The target is the YpoC-like domain-containing protein from Sporosarcina.

Target sequence: MLNYKNRDHEVLNSYWDKWLGLSDEIAAALKQKDRKVVPLMETAINNYSEMLSSFVFIEPTAVEDTSQAIEPLNGHERLLFIREKMNREFAYIQLKALYSEAQKKAVSLLARNMIKSR

Starting nanobody (VHH), numbered sequentially rather than by an antibody scheme: QVQLQESGGGLVQAGGSLRLSCAASGSISSIAPMGWYRQAPGKQRELVAAITSSGITRYANSVKGRFTISRDNAANTVYLQMNSLKPEDTAVYYCNVFEYSVDLGFQNYWGQGTQVTVSS

Here is the predicted structure of the unmutated complex.
């Protein structure tokens, strides 16, 4: 039966797909110097935060430290810097890196859990 | 600062039902995931159920089909409907909020727990 592992991938894909759409809008807003870049970046940061939180539930041995399951290296410090500069292209570039790193970690985590659940 | 208030625990016979509630107050994002963990004597705390603000749920295999998690986002309250209870469900049940704050990073908030005892 594949329902548990399909649901986890659906959750990851939901967050990732929302990011891809926001990323396109942010890039366009940056190019046009549109003030909506800030609320778009805020939405993307919130989506990133929820994605990190959603995968805490897959690594049962790390209850108190579950955020480290898919959080990128120095992720919190990097996110603070992004938040300070939300209207800037380099903040968008850094947020894109955080998303990519977290997504790769999440894929790896799901692959390990598929092997363990066999 | 976040405060979690659990209610609804108690003593129930096997096959019975209980409904747990947890109200979160204080400085908490309305989008923070919420969940229930439990800890039986001599065992590690384990996830029972979790729910995101968008309503995506996850359950431990041992409770799937018997327990239902739900939330009221406006009230920052999470519920756990526990049906077909078994003696193995006996534990202290803890409400949990995971909040990722840009200022503080990952923060886990825990209630003080509510005892659920299922007699045979």
């Amino acid at each position: 039966m594949l329902n548990y592992k399909n649901r986890d991938h659906e959750v990851l894909n939901s967050y990732w797909d929302k990011w891809l759409g926001l990323s396109d809008e942010i890039a366009a807003a940056l190019k046009q110097k549109d003030r909506k870049v800030v609320p778009l970046m805020e939405t993307a940061i919130n989506n990133y935060s929820e994605m990190l939180s959603s995968f805490v539930f897959i690594e049962p041995t790390a209850v108190e430290d579950t955020s480290q399951a898919i959080e990128p290296l120095n992720g919190h410090e990097r996110l603070l810097f992004i938040r300070e500069k939300m209207n800037r292209e380099f903040a968008y570039i850094q947020l894109k890196a955080l998303y990519s790193e977290a997504q790769k970690k999440a894929v790896s985590l799901l692959a390990r859990n598929m092997i363990k659940s066999r | 600062q976040v405060q979690l208030q659990e209610s609804g625990g108690g003593l129930v016979q096997a096959g019975g039902s209980l409904r747990l509630s947890c109200a979160a107050s204080g400085s908490i994002s309305s989008i923070a995931p919420m969940g229930w963990y439990r800890q039986a004597p001599g065992k590690q705390r384990e996830l029972v159920a979790a729910i995101t603000s968008s309503g995506i749920t996850r359950y431990a295999n041992s409770v799937k089909g018997r327990f239902t998690i739900s939330r009221d986002n406006a009230a920052n309250t999470v519920y756990l409907q526990m049906n077909s209870l078994k003696p193995e469900d006996t534990a202290v049940y803890y409400c949990n909020v995971f909040e990722y704050s840009v200022d503080l990073g990952f923060q886990n908030y825990w209630g003080q727990g509510t005892q659920v005892t299922v007699s045979s």

All the structures and binding effects here are computed predictions, not measurements made at the bench.

If S53->R/I56->L is applied to the starting binder, binding is predicted to go up. Both positions are in CDR2. The old serine only grazes the target's E50, and the arginine has no stable partner in this model. The leucine, however, lies against the target's R7 and V11, where the isoleucine made no lasting contact. Moving the branch farther from the backbone may help it reach that nonpolar surface, though the two changes aren't tested separately. Elsewhere, the binder's L47 picks up the target's P60, and its D103 loses a backbone hydrogen bond to the target's H76. Both changes are carried forward.

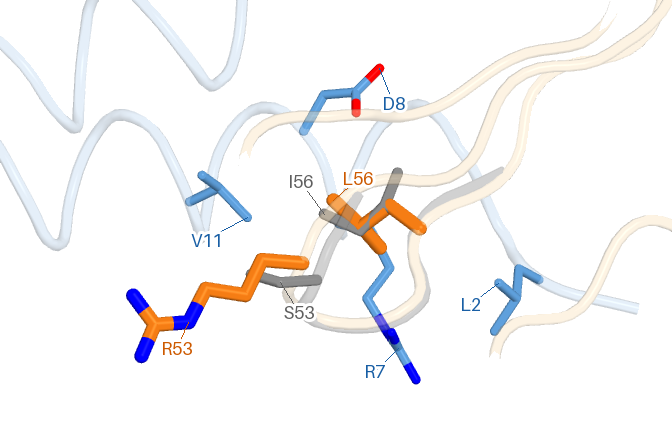
I56->L and S53->R near the target's L2, R7, D8 and V11, with the old binder laid onto the new pose, old side chains in gray, new ones in orange and target residues in blue. These views use one predicted model apiece and draw its polar contacts as dashes; only those that persist from model to model count as bonds in the text.

Next to the best design so far, the Y59->F/Y100->L variant is predicted to bind far worse. Y59 in CDR2 only brushes the target's Y4, but Y100 in CDR3 sits against the target's S49, L52 and L79, hydrogen-bonds to E71 and makes a backbone hydrogen bond to S53. The variant can't be placed reliably on the target, so there are no new contacts to inspect. Position 100 is the likelier culprit, since leucine has neither the broad ring nor the hydroxyl. Neither change is kept.

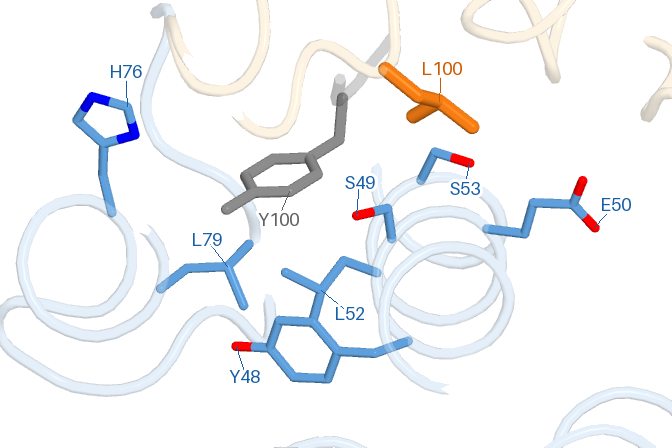
Y100->L with the target's Y48, S49, E50, L52, S53, H76 and L79.

The A50->W/Y100->M change is predicted to hurt binding badly, and it is dropped. Again no trustworthy binding mode emerges. Methionine is greasy and flexible, but it can't replace tyrosine's hydrogen bond to the target's E71. Meanwhile, A50 in CDR2 already touches the target's F57, so a tryptophan there may have no room. Either problem could be enough.

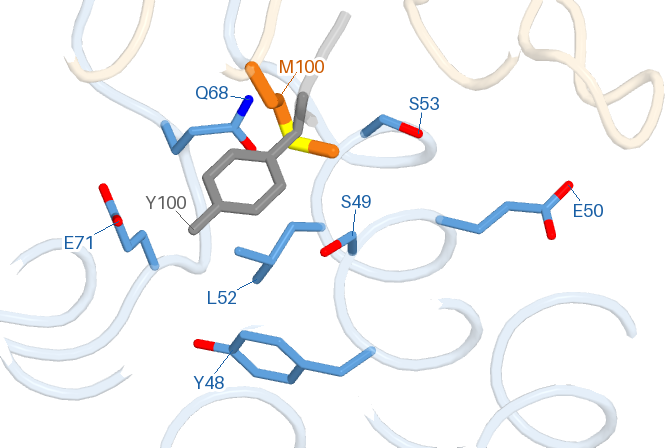
Y100->M with the target's Y48, S49, E50, L52, S53, Q68 and E71.

If T52->I/Y100->R is applied, binding is expected to fall sharply. T52 in CDR2 has only a glancing contact with the target's S54, and the variant's position on the target is too uncertain to interpret. Arginine could in principle pair with the target's E71, but it would also put a charge beside L52 and L79, which probably suit an aromatic ring better. The pair is discarded.

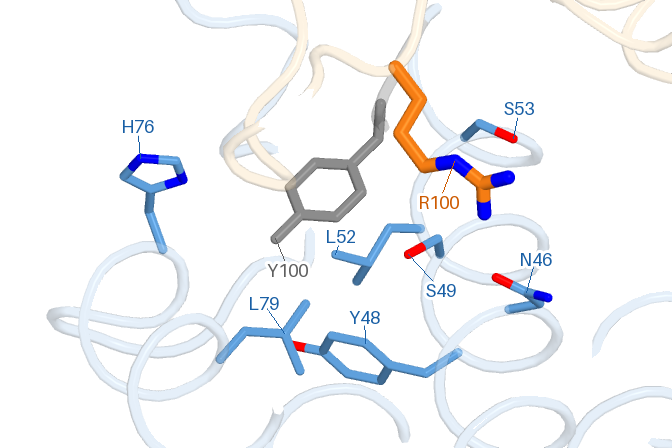
Y100->R with the target's N46, Y48, S49, L52, S53, H76 and L79.

Compared with the best design so far, the G105->R variant is predicted to bind much more weakly. This CDR3 glycine makes a backbone hydrogen bond to the target's H76, and with arginine in its place the complex has no convincing arrangement. Glycine lets a backbone approach closely and adopt angles that other residues find costly, so a long side chain may either collide with the target or reshape the loop. The glycine stays.

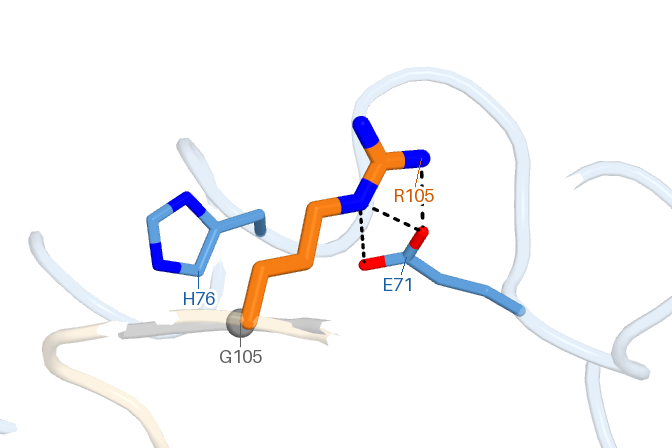
G105->R with the target's E71 and H76.

The F98->P/N108->L change, both parts of it in CDR3, is predicted to help binding. The phenylalanine rests on the target's V56 and I58, while the proline rests on V56 and F57. Proline offers a compact nonpolar ring and restrains the backbone, which may steady the base of the loop. At 108, leucine makes proper contact with the target's E64, presumably along its carbon atoms, where asparagine hardly reached. CDR2 gains too: the binder's R53 hydrogen-bonds to the target's Y15, and its R58 touches P60 and hydrogen-bonds to the backbone of I58. The credit can't be divided between the two changes, and both are carried forward.

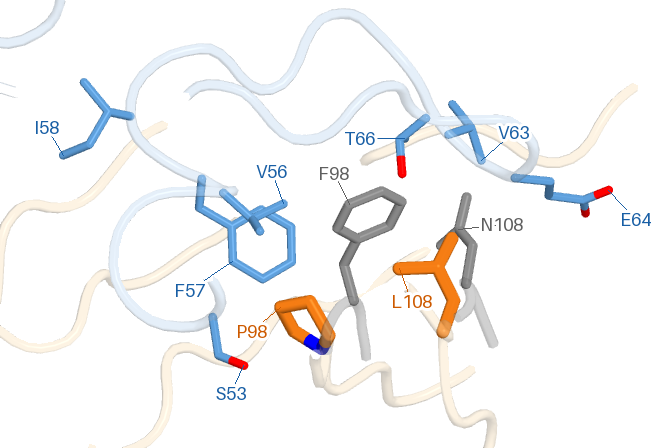
F98->P and N108->L with the target's S53, V56, F57, I58, V63, E64 and T66.

With R58->Y/L108->F applied, binding is predicted to go down. The tyrosine in CDR2 touches and hydrogen-bonds to the target's N113, but gives up the arginine's hold on the I58 backbone and P60. The phenylalanine loses leucine's contact with the target's E64 and finds no substitute. The binder's R53 swaps its hydrogen bond from the target's Y15 to S54, and framework residue Y37 comes away from the target's F57. The new contacts apparently don't repay the lost ones, so R58 and L108 remain.

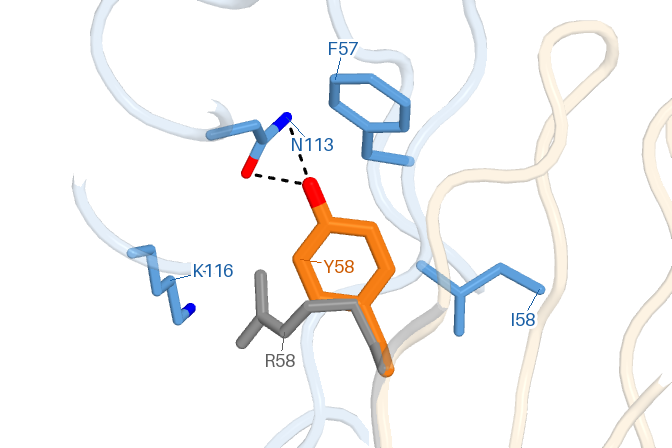
R58->Y with the target's F57, I58, N113 and K116, the old binder laid onto the new pose.

Next to the best design so far, the F106->W variant binds worse in the prediction. The CDR3 phenylalanine touches the target's V56, T66 and Q68. Tryptophan keeps V56 and T66, adds L52, S53 and A69, and hydrogen-bonds to E71, which looks attractive locally. But the whole binder shifts, and its P33, Y37 and A50 all lose the target's F57. New contacts form, including the binder's R58 with F57, yet the larger ring seems to fit only at the expense of the surrounding interface. It isn't kept.

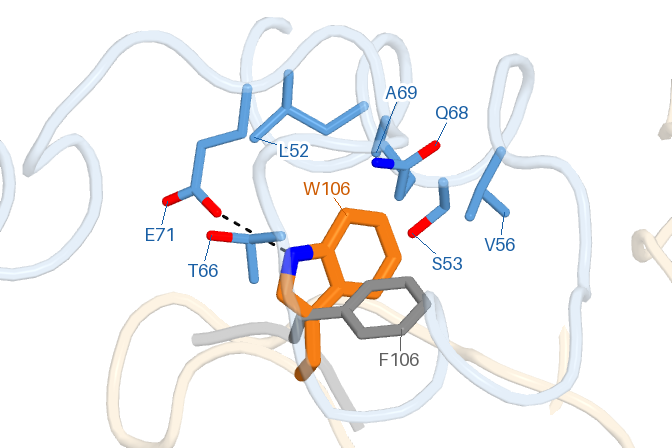
F106->W with the target's L52, S53, V56, T66, Q68, A69 and E71.

The I31->G change is predicted to help binding. Neither residue at this CDR1 position has a lasting contact with the target in these models, so any benefit looks indirect. The binder's S29 gains a hydrogen bond to the target's E50, and its R53 gains one to the target's S54. Plausibly, removing a bulky branched side chain frees CDR1 to settle closer to that helix. G31 is carried forward.

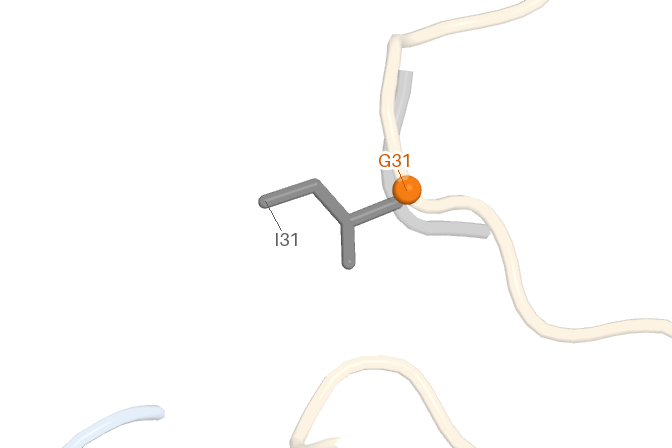
I31->G, with no target residue close enough to be drawn.

If E99->Q is applied, binding is expected to go down. Glutamate and glutamine at this CDR3 position both just skim the target's S53, so the direct contacts don't explain the result. The losses are in CDR2, where T52 leaves the target's F57 and I58, and R53 no longer lies against the target's E50. The negative charge may help organize the binder's own loops, but that is a guess. E99 stays.

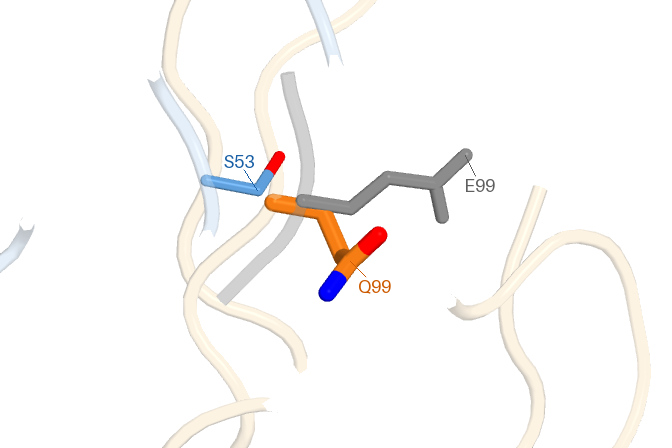
E99->Q with the target's S53.

Against the best design so far, the S29->P variant is predicted to bind far worse. The CDR1 serine hydrogen-bonds to the target's E50, whereas proline has no hydroxyl or backbone NH to donate and makes no stable contact. It may also stiffen the loop in an unhelpful shape. The effect spreads to CDR2: T52 loses the target's F57, and R53 loses both V11 and its hydrogen bond to the target's S54. The serine is retained.

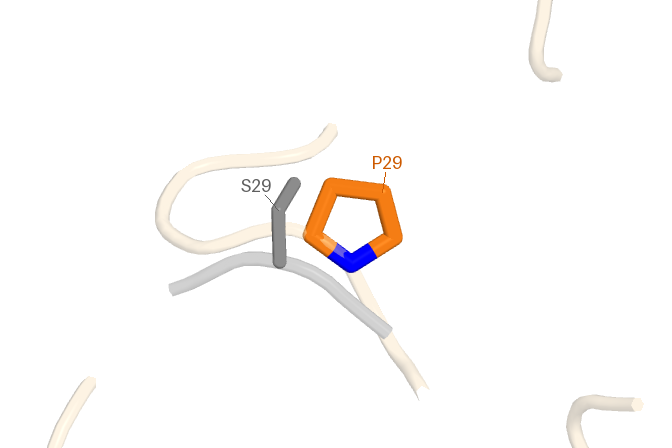
S29->P, with the old binder laid onto the new pose and no target residue near enough to show.

The G35->S/F106->A change is predicted to hurt binding. At 35, in CDR1, a faint contact with the target's F57 becomes a faint one with I58. At 106, alanine keeps the target's Q68 but no longer reaches V56. The binder shifts, with P33 moving from the target's F57 to V56, A50 moving from F57 to I58, and S29 losing its hydrogen bond to E50. G35->S may contribute, but together with the tryptophan result this suggests that phenylalanine is about the size this spot can use. Both changes are dropped.

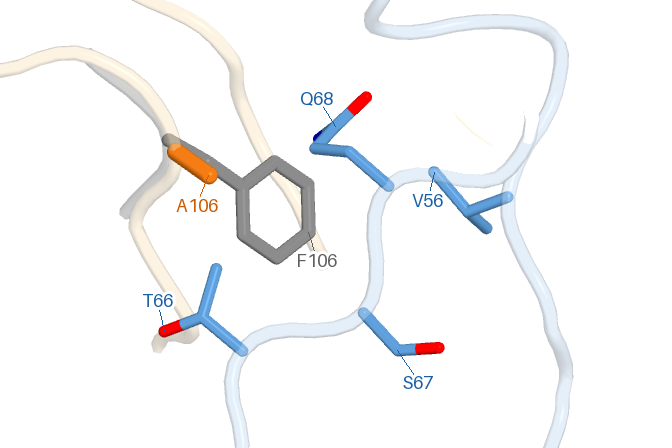
F106->A with the target's V56, T66, S67 and Q68.

If G55->L is applied, predicted binding goes down. This CDR2 glycine is only marginally in touch with the target's Y4, and leucine finds nothing to hold. The binder's G31 gains a backbone hydrogen bond to the target's S54, but S29 loses E50, and T52 loses F57 and I58. The glycine may matter for the shape of the CDR2 turn, and it stays.

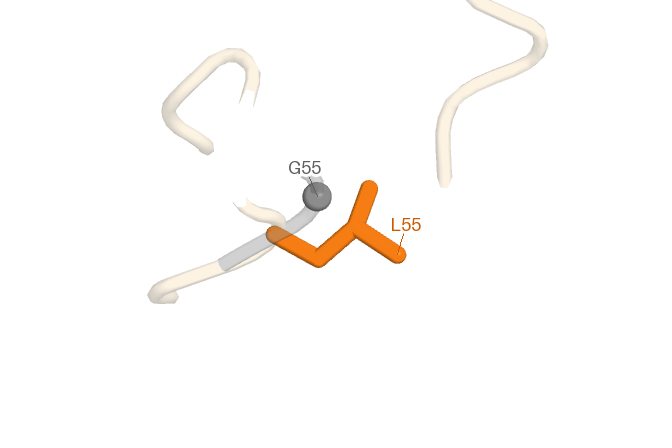
G55->L, with no target residue within drawing range.

Next to the best design so far, the Y100->R/S101->R variant is modelled as binding far worse. It has no dependable placement on the target. S101 in CDR3 merely brushes the target's H76, while replacing Y100 removes the ring that lies against the target's S49, L52, E71 and L79. Adjacent positive charges near the target's R83 may add to the trouble. Y100 is never changed alone, but every variant lacking it fares this badly, which points strongly to the tyrosine. Neither arginine is kept.

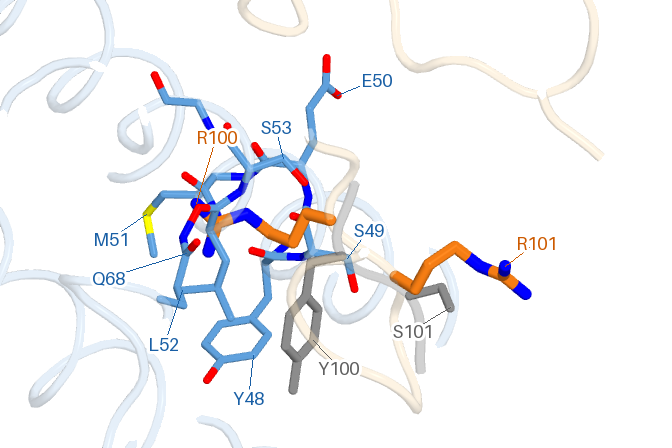
Y100->R and S101->R with the target's Y48, S49, E50, M51, L52, S53, S54 and Q68, the variant laid onto the earlier design's pose.

The P98->A change is predicted to hurt binding severely. Proline touches the target's V56 and F57, while alanine keeps only V56. The binder's S54 and L56 gain contacts around the target's R7, D8 and V11, but S29 loses E50, P33 loses the target's S54, and T52 loses F57. Since this change comes alone, it shows that a small side chain isn't enough here. Proline's ring, its backbone restraint or both probably matter, so P98 remains.

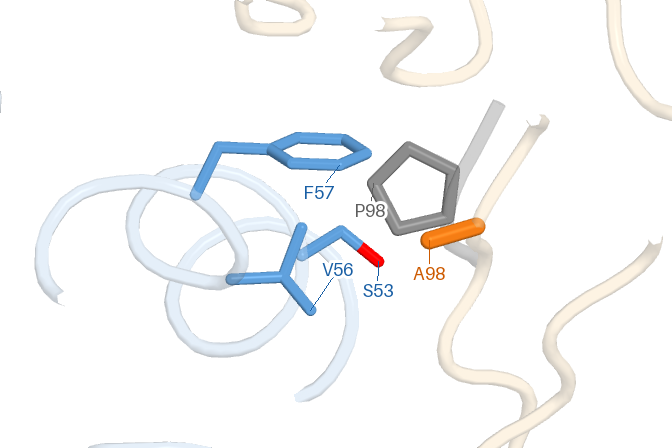
P98->A with the target's S53, V56 and F57.

With P33->L/L104->V applied, binding is expected to go down. Leucine at 33 in CDR1 touches the target's S54 and F57 just as proline does, and either residue at 104 in CDR3 only grazes the target's H76. The binder's S30 and L56 pick up the target's E50 and R7, respectively, but S29 loses its hydrogen bond and T52 slips off F57 and I58. Losing proline's rigidity could explain this, though the two changes can't be separated. Neither is kept.

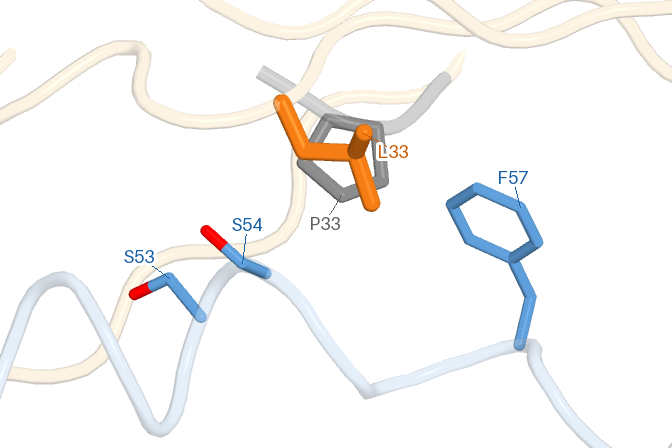
P33->L with the target's S53, S54 and F57.

The best design overall carries I31->G/S53->R/I56->L/F98->P/N108->L. It is predicted to bind far better than the starting nanobody, with moderate confidence in the modelled interface.

Final sequence: QVQLQESGGGLVQAGGSLRLSCAASGSISSGAPMGWYRQAPGKQRELVAAITRSGLTRYANSVKGRFTISRDNAANTVYLQMNSLKPEDTAVYYCNVPEYSVDLGFQLYWGQGTQVTVSS

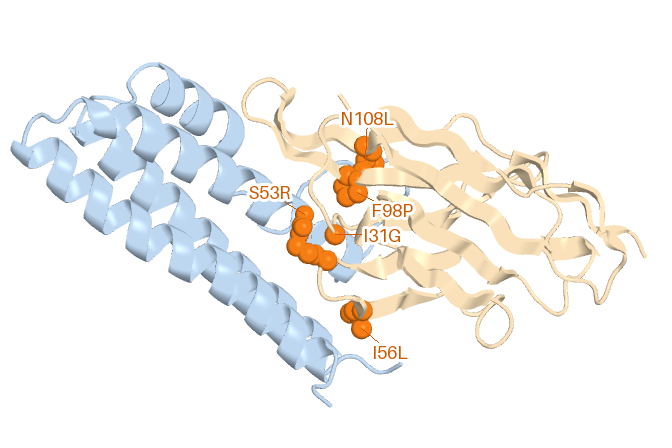
The whole final complex, with the target in pale blue, the binder in pale orange and the side chains that differ from the start as orange spheres.

The predictions favor a binder that surrounds the target's V56 and F57 with closely fitting, mostly nonpolar side chains: P33, Y37, A50, T52, P98 and F106. Next to that patch, they favor tyrosine at binder position 100, with its ring against the target's L52 and L79 and a hydrogen bond to E71. Farther along CDR3, the backbones of V102 and G105 hydrogen-bond to the target's H76, and D103 forms a salt bridge with R83.

Around this core, the models favor hydrogen-bond donors. The binder's S29 bonds to the target's E50, its S54 to D8, and its R58 to the backbone of I58. Its R53 ends up forming a salt bridge with the target's E50 and hydrogen bonds to Y15 and S54. Leucines suit the edges, with the binder's L56 finishing against the target's Y4 and L108 against T66.

The predictions argue against replacing Y100, trimming P98, resizing F106, putting proline at 29, neutralizing E99 or adding bulk at the glycines at 31, 55 and 105. Above all, they disfavor changes that win local contacts while loosening the binder's grip on the target's F57 and E50.